# An antibody against a helix-turn-helix protein

The starting design was an antibody Fv set against a helix and the adjoining loop of a small helix-turn-helix domain-containing protein. All structures and changes in binding described here came from computer prediction, with no bench experiments.

Target: MSAVTPREREIIGWMAAGKTAAEIGAILAISPITVTTHIANAKAKLGVFKETALVAEALRNGIIR

Starting design: VH: QVQLVQSGAEVKKPGSSVKVSCKASGGSISGFSISWVRQAPGQGLEWMGWIGSGRVKKNYAQKFQGRVIITADESSNTAYMELNSLKSEDTAVYYCAKLSYVPDSDSGSDVTFYLGIWGQGTMVTVSS VL: DIVLTQTPLSLPVSLGDQASISCRSSQSVEEDDGSSQMHWYLQKPGQSPKLLIYKVSNRASGVPDRFSGSGSGTDFTLKISRVEAEDLGVYFCSQIREGLITTFGAGTKLELK

The predicted pose of the binder on its target:
């Protein structure tokens, strides 16, 4: 089982590319609120408070890249 | 809404182990991060550790390293805390608590985490 | 580990009194953005703890406005402007940091004189 859902992984990938929640929402055709909900769920799964920590933790665990 | 229901009270002998269960309803345990907190009679709250949703991340308080094992079972929708090598000082009420969050509307912090939903507690008494 | 020191440990009051509870951390709990993941819980007799204040000053849902929180850095305060009977119990400050490592203060028992 993956530590995060496929959508969460996709969103973290765009965060690593420097995209904002609004930009990610536009890319994926979903609302920015939906994007931030996915980000919050991923943060809770990985025990981090901040987006930069989320991306770093995802890299360390092989979740992205 | 989300509820956490814990297993019943236990009486244990020193040197034994206890495993307390925490069954979730109103949501899947796979989406929850669960902390365990204990409270000795007449005393304060003591954080023991947590398990993240997806079971990738765990952290234990240093005091309990080597004695505590926190797990979750998605098929039964239940989290568990096992405390080994029990001593009389381990006599306490043991709580499970679900991590809750608020999207950050304030400057700078992306999300706020707190222990928002608590189980009813499980009394564990360790006596010879 | 961050140690949270609450004062007083016991706070006897009459109904209608103002109450003030202090929580001091052994090191700053302030994030780079100036915010602090410092929370207050109330545990009423025979009950599980419940969130009262999150992130220093934000009231949880259903918490009356007679409760207020303030502070920064290492010094934090919970105030009750007019104590009511349902406010009696033990108040805990708590901090959460990266890795979701959590600590609690020892508690302040708010009780009738």
């Amino acid at each position: 089982m993956s530590a995060v859902t496929p959508r969460e992984r996709e969103i973290i990938g765009w965060m690593a590319a420097g995209k904002t929640a609004a930009e990610i929402g536009a890319i994926l055709a979903i609302s920015p609120i939906t994007v931030t909900t996915h980000i919050a769920n991923a943060k809770a799964k990985l025990g981090v408070f901040k987006e930069t920590a989320l991306v770093a933790e995802a890299l360390r665990n092989g979740i992205i890249r | 809404q989300v509820q956490l229901v814990q297993s019943g009270a236990e009486v244990k002998k020193p040197g034994s182990s206890v495993k307390v269960s925490c069954k979730a309803s109103g949501g899947s345990i796979s989406g929850f991060s669960i902390s365990w907190v204990r409270q000795a009679p007449g005393q304060g709250l003591e954080w023991m550790g947590w398990i993240g949703s997806g079971r990738v991340k765990k952290n234990y308080a240093q005091k309990f390293q080597g004695r505590v094992i926190i797990t979750a079972d998605e098929s039964s929708n239940t989290a568990y805390m096992e405390l080994n090598s029990l001593k009389s000082e381990d006599t306490a009420v043991y709580y499970c608590a679900k991590l809750s969050y608020v999207p950050d509307s304030d400057s700078g912090s992306d999300v706020t985490f707190y222990l928002g939903i608590w189980g009813q507690g499980t009394m564990v008494t360790v006596s010879s | 580990d961050i140690v949270l020191t609450q004062t007083p440990l016991s706070l006897p009051v009459s109904l209608g009194d103002q109450a003030s509870i202090s929580c001091r951390s052994s090191q700053s709990v302030e994030e780079d953005d100036g915010s602090s993941q410092m929370h207050w819980y109330l545990q009423k007799p025979g009950q599980s703890p419940k969130l009262l204040i999150y992130k220093v000053s934000n009231r949880a849902s259903g918490v009356p406005d007679r409760f207020s929180g303030s502070g920064s850095g290492t010094d934090f305060t919970l105030k009750i402007s007019r104590v009511e009977a349902e406010d009696l119990g033990v108040y805990f400050c708590s901090q959460i940091r990266e890795g979701l490592i959590t600590t609690f203060g020892a508690g302040t028992k708010l009780e009738l004189k």

H: and L: mark the heavy and light chains, each numbered sequentially, and residues without a prefix belong to the target. CDR-H3 lay along the helix, with H:Tyr101 hydrogen bonding to Asn41, H:Asp110 pairing with Lys43, and H:Phe113 resting against Lys43, Ala44 and Phe49. CDR-H2 covered the helix's end around Lys45 and Leu46. The light chain cupped the Gly47–Lys50 loop, surrounding Phe49 and offering acidic side chains to Lys50.

## The end of the helix and its loop

Trial 1, H:S33L + H:K57S + L:G99Q, left predicted affinity about the same. H:Leu33 gave up the serine's hydrogen bond to the Ala44 backbone and leaned on Lys45. H:Ser57 lost the lysine's salt bridge to Glu57 and its packing on Leu46, while L:Gln99 lost a backbone hydrogen bond to Gly47. New CDR-H3 contacts with Thr36, Ile39 and Ala44 may have compensated. The starting sequence remained the working design.

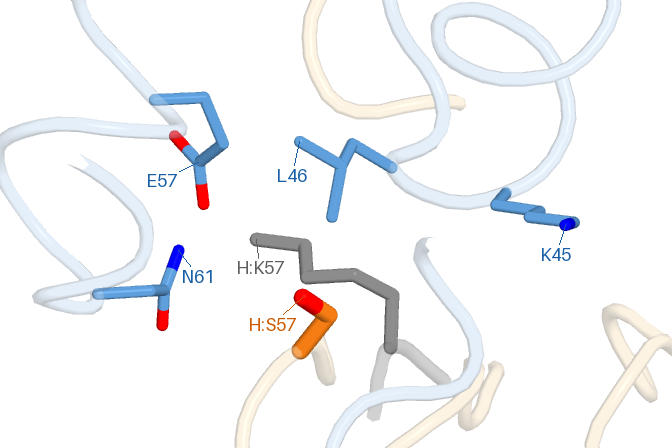
H:K57S near Leu46, Glu57 and Asn61, with the old side chain gray, the new one orange and target residues blue. Each close-up shows one of several predicted models, with close polar atoms joined by dashes; the text goes by what most predictions agree on, which may be fewer bonds.

Trial 2 combined H:G52Y + L:E31D and was less likely to bind, by the model. H:Gly52 had grazed Lys45, and L:Glu31 had rested against Lys50. The variant could not be placed reliably on the target, so its contacts offered no explanation.

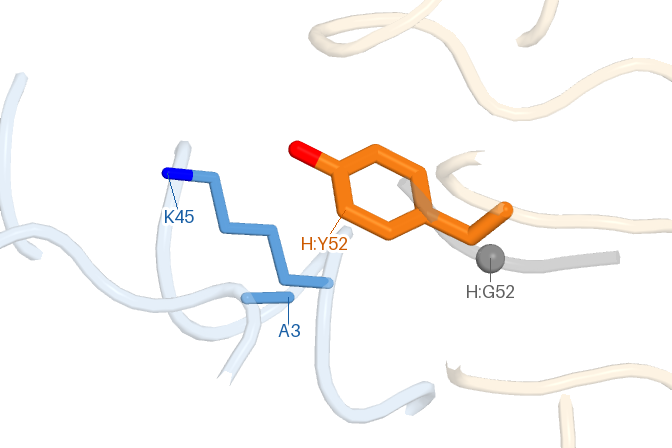
H:G52Y beside Ala3 and Lys45.

In trial 3, H:D110E made little difference to predicted affinity and was not kept. The longer acid left the salt bridge with Lys43 and lay against Phe49 and Lys50. Meanwhile L:Asp32 replaced L:Asp33 as the partner of Lys50, suggesting some freedom in how these charges paired.

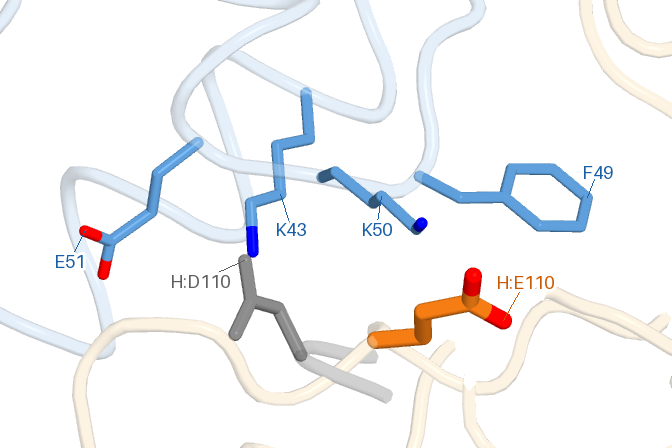
H:D110E with Lys43, Phe49, Lys50 and Glu51.

L:G99Y, in trial 4, also left the modelled chance of binding roughly level. The tyrosine preserved the backbone bond to Gly47, packed against Val48 and Glu57, and hydrogen bonded to Glu57 and Arg60. However, L:Asp33 lost Lys50 and L:Leu100 lost Phe49, perhaps cancelling those gains. The working design stayed unchanged.

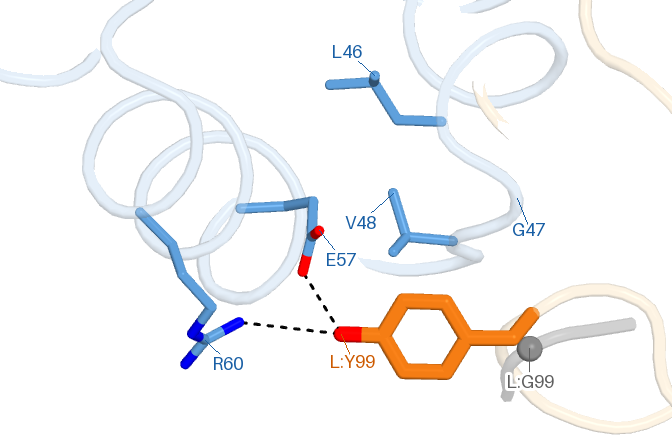
L:G99Y among Gly47, Val48, Glu57 and Arg60.

Trial 5 made H:G52Y alone, and predicted affinity was lower. No dependable binding arrangement emerged. Glycine takes almost no room and tolerates unusual backbone angles, so a tyrosine near Lys45 probably crowded the interface or distorted CDR-H2. This swap could have accounted for trial 2 by itself.

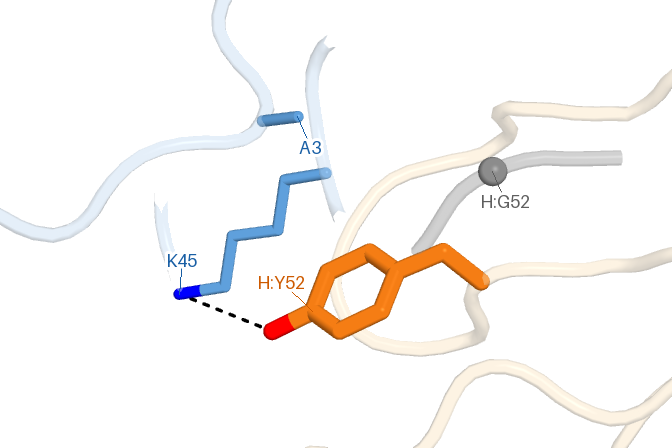
H:G52Y and the target's Ala3 and Lys45.

## CDR-H3 along the helix

With H:G52Y + H:P103R + H:V111W, trial 6 was less likely to bind, by the model. H:Pro103 had made no lasting contact, and H:Val111 had only brushed Lys43 and Phe49. The variant's position was uncertain, and with H:Tyr52 present, the other swaps could not be judged.

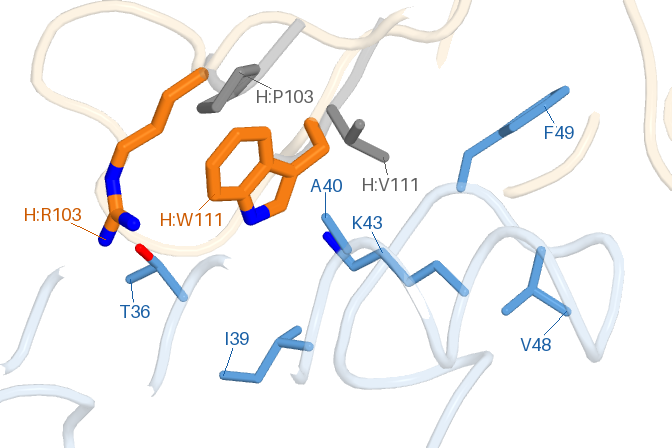
H:V111W and H:P103R near Thr36, Ala40, Lys43 and Phe49.

Predicted affinity was also lower for H:S53L + H:F113Y in trial 7, which found no convincing fit. Leucine put a greasy branch where a small serine had met Lys45, and tyrosine added a hydroxyl to a ring nestled against Ala44 and Phe49. Either might have been hard to accommodate.

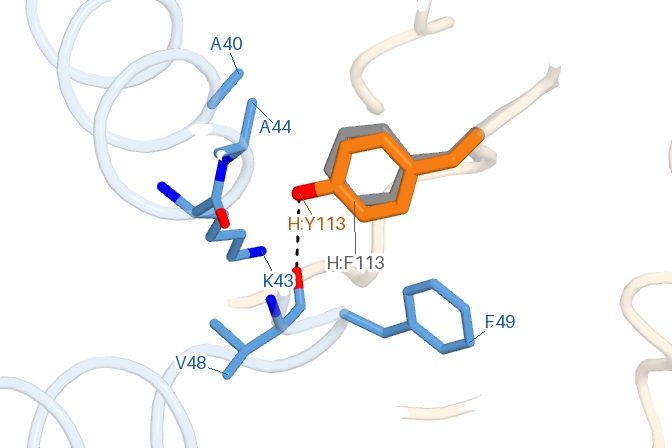
H:F113Y beside Lys43, Ala44 and Phe49.

Trial 8, H:V111F + L:L100G, lowered the modelled chance of binding. It enlarged a side chain near Lys43 while removing the leucine that covered Gly47 and Phe49. Crowding and lost hydrophobic packing were both plausible causes, but no trustworthy complex was available to distinguish them.

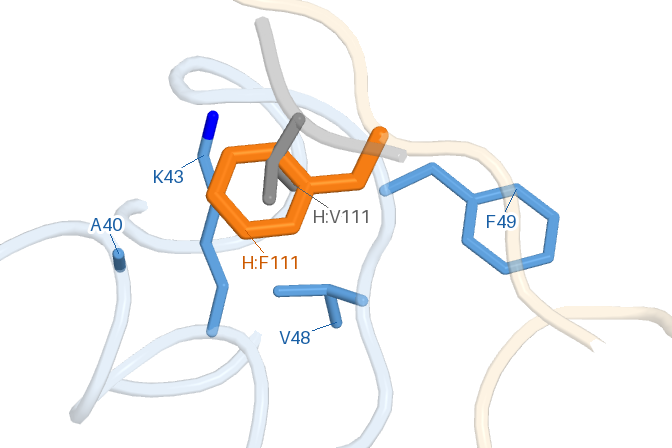
H:V111F with Ala40, Lys43, Val48 and Phe49.

For trial 9, H:G52Y + H:S107N + H:G108S, predicted affinity fell and the placement was again unresolved. Neither CDR-H3 position had touched the target consistently, making the tyrosine the likeliest cause. None of the variants in trials 5 to 9 was kept.

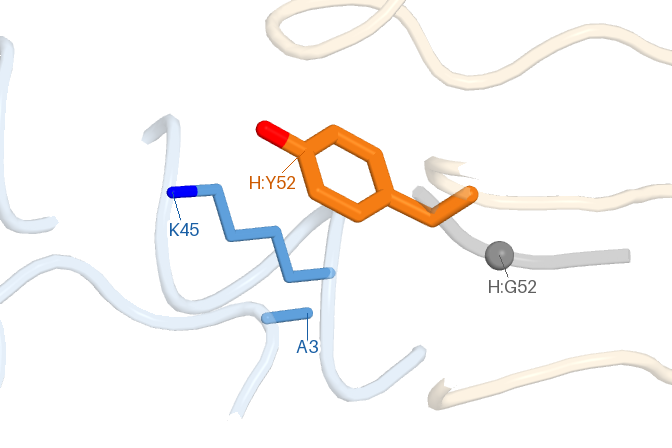
H:G52Y next to Ala3 and Lys45.

Trial 10 made H:P103R alone, and the design was more likely to bind, by the model. Where proline had held no stable contact, arginine hydrogen bonded to Thr36 and Thr37 and lay across Thr37 and Ala40. Its long stem and polar tip seemed well suited to this stretch of small, partly polar residues. Although H:Ser33 lost its bond to Ala44 and L:Ile96 drew back from Phe49, this became the working design.

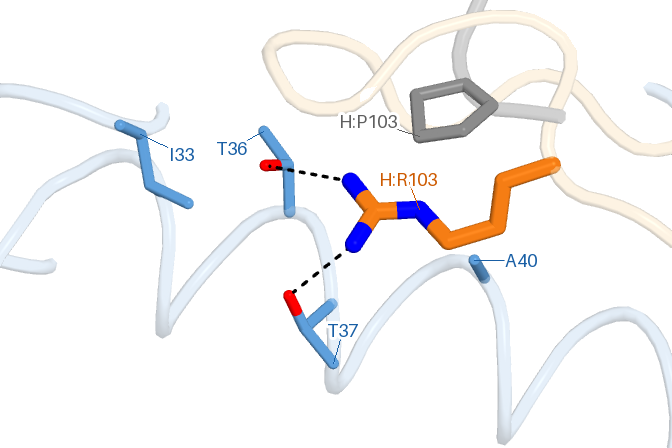
H:P103R with Ile33, Thr36, Thr37 and Ala40.

## Around Phe49

In trial 11, L:I96M gave lower predicted affinity and was dropped. Both isoleucine and methionine only skimmed Phe49, and the one contact lost was elsewhere, between H:Val56 and Ala3. The contacts did not clearly explain the decline.

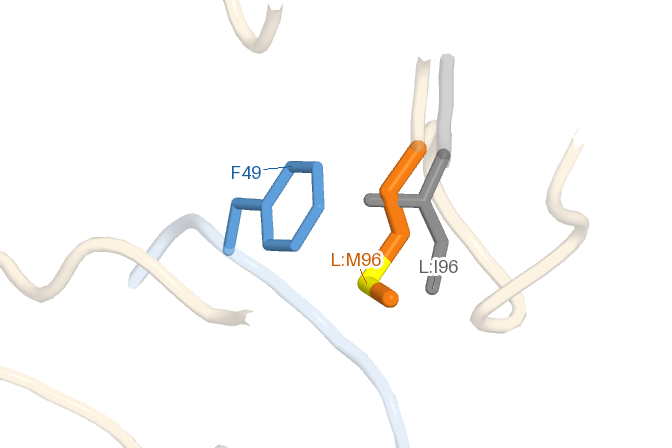
L:I96M beside Phe49.

Trial 12 brought H:R55G + H:F113M, raising predicted affinity, and both swaps were carried forward. H:Met113 kept the phenylalanine's contacts with Ala44 and Phe49 but let go of Lys43 and Val48, while L:Ile96 settled back onto Phe49. A flexible hydrophobic chain may have fitted better than a rigid ring. Neither H:Arg55 nor H:Gly55 engaged the target steadily, but an indirect contribution from that swap remained possible.

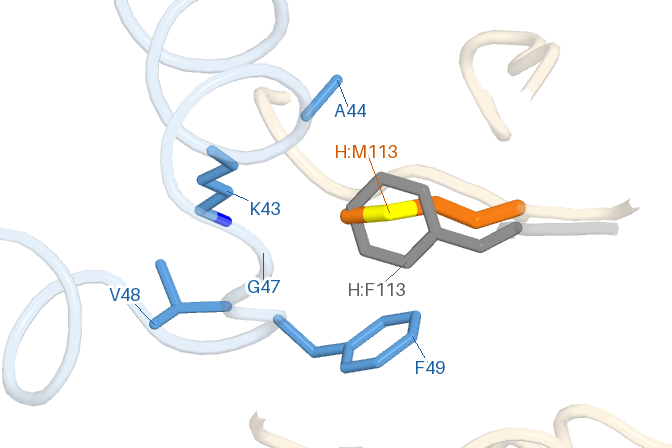
H:F113M among Lys43, Ala44, Val48 and Phe49.

## The Thr36 and Arg60 flanks

H:S53A + H:R103P + H:S109D, in trial 13, was far less likely to bind, by the model, and was discarded. It removed the arginine that had gripped Thr36 and Thr37 and trimmed the serine beside Lys45. It also replaced H:Ser109, which by then packed on Thr36 and Ile39 and hydrogen bonded to Lys43 and Glu51. An aspartate there might have repelled Glu51, though without a credible complex the causes could not be separated.

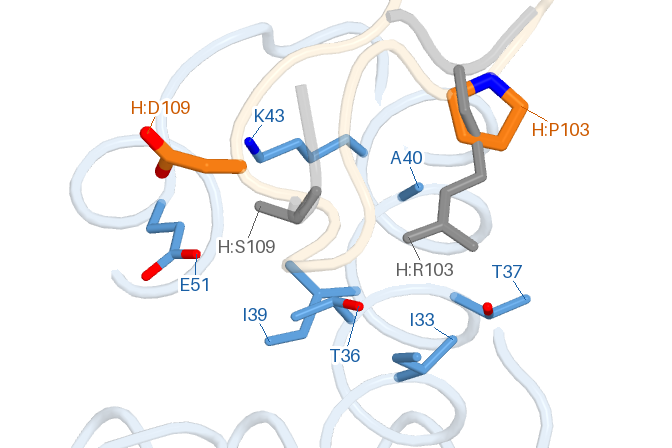
H:S109D and H:R103P, laid onto the earlier design's pose, near Thr36, Thr37, Lys43 and Glu51.

Trial 14 returned to L:G99Y, and predicted affinity was higher. The tyrosine again retained the Gly47 backbone bond, packed on Val48 and Glu57, and hydrogen bonded to Arg60. This time it displaced no light-chain contacts, which may explain the difference from trial 4. It joined the working design, showing that a swap's value could depend on the surrounding sequence.

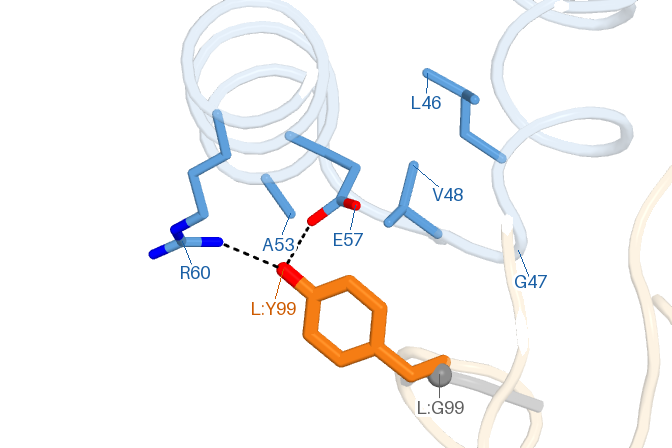
L:G99Y with Gly47, Val48, Glu57 and Arg60.

Trial 15, H:L99I + H:G108S, was more likely to bind, by the model, and was adopted. Position H:99 went from grazing Ala44 to no regular contact, and H:108 stayed only lightly against Thr36. The benefit may have come from reshaping CDR-H3: H:Arg103 and H:Asp106 formed new hydrogen bonds with Thr36, while H:Ser107 lost its own and H:Asp110 released Lys43. H:Trp50 also gained packing on Leu46.

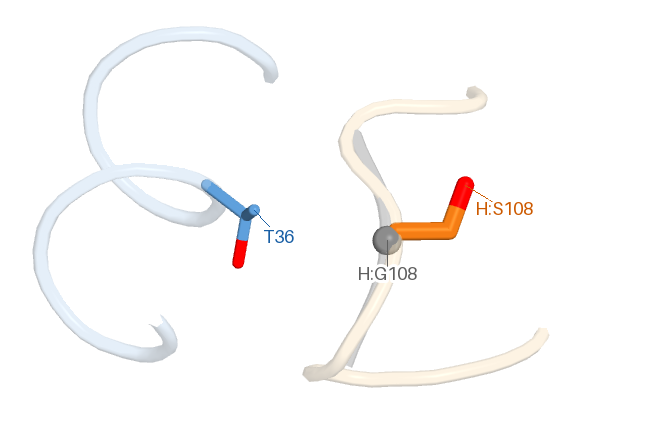
H:G108S beside Thr36.

## Ala44 and Lys50

Predicted affinity rose with trial 16, H:Y101I + L:E31D + L:R97S, and all were kept. H:Ile101 still packed on Ala44 but could not make the tyrosine's hydrogen bond to Asn41. The shorter L:Asp31 lost the glutamate's salt bridge with Lys50, and L:Ser97, like the arginine, scarcely reached Phe49. Neighbours may have supplied the gain, as L:Glu98 met Ala53, L:Leu100 made a backbone bond to Gly47, and H:Lys57 packed on Leu46. No single swap could be credited.

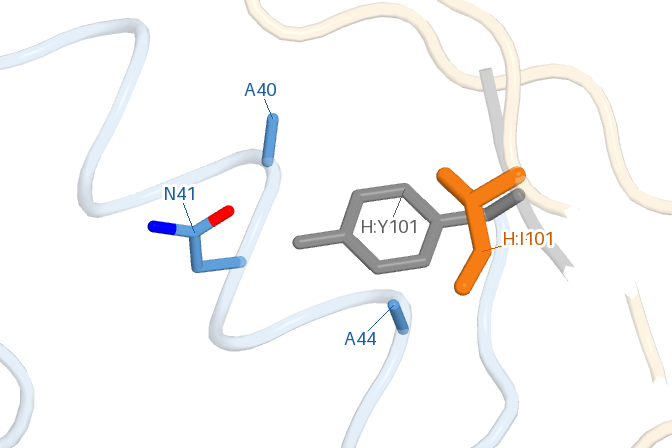
H:Y101I with Ala40, Asn41 and Ala44.

## The whole interface

The design from trial 16 was the best overall, with a confidently modelled interface and far higher predicted affinity than the start. It carried H:R55G + H:L99I + H:Y101I + H:P103R + H:G108S + H:F113M + L:E31D + L:R97S + L:G99Y.

Final design: VH: QVQLVQSGAEVKKPGSSVKVSCKASGGSISGFSISWVRQAPGQGLEWMGWIGSGGVKKNYAQKFQGRVIITADESSNTAYMELNSLKSEDTAVYYCAKISIVRDSDSSSDVTMYLGIWGQGTMVTVSS VL: DIVLTQTPLSLPVSLGDQASISCRSSQSVEDDDGSSQMHWYLQKPGQSPKLLIYKVSNRASGVPDRFSGSGSGTDFTLKISRVEAEDLGVYFCSQISEYLITTFGAGTKLELK

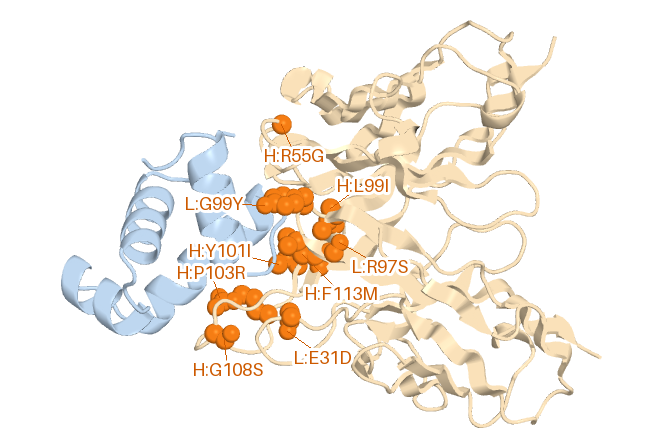
The final complex, with the target pale blue, the binder pale orange and side chains that differ from the start as orange spheres.

The predictions favored a hydrophobic centre over Ala44 and Phe49, supplied by H:Ile101, H:Met113, L:Ile96 and L:Leu100. Backbone hydrogen bonds from L:Glu98, L:Tyr99 and L:Leu100 secured the Gly47–Lys50 loop. The clearest side-chain preferences were on the flanks: a long hydrogen-bond donor, H:Arg103, reaching Thr37, and, in the later background, a polar aromatic, L:Tyr99, spanning Val48 to Arg60. A small hydroxyl at H:109 served Lys43 and Glu51, and H:Lys57 paired with Glu57, whereas the salt bridges to Lys43 and Lys50 appeared dispensable.

The predictions argued most directly against tyrosine in place of H:Gly52 and methionine at L:96. Large aromatics at H:111, tyrosine at H:113, replacing H:Ser53, aspartate at H:109 and glycine at L:100 also warranted caution, although each was tried only alongside other swaps.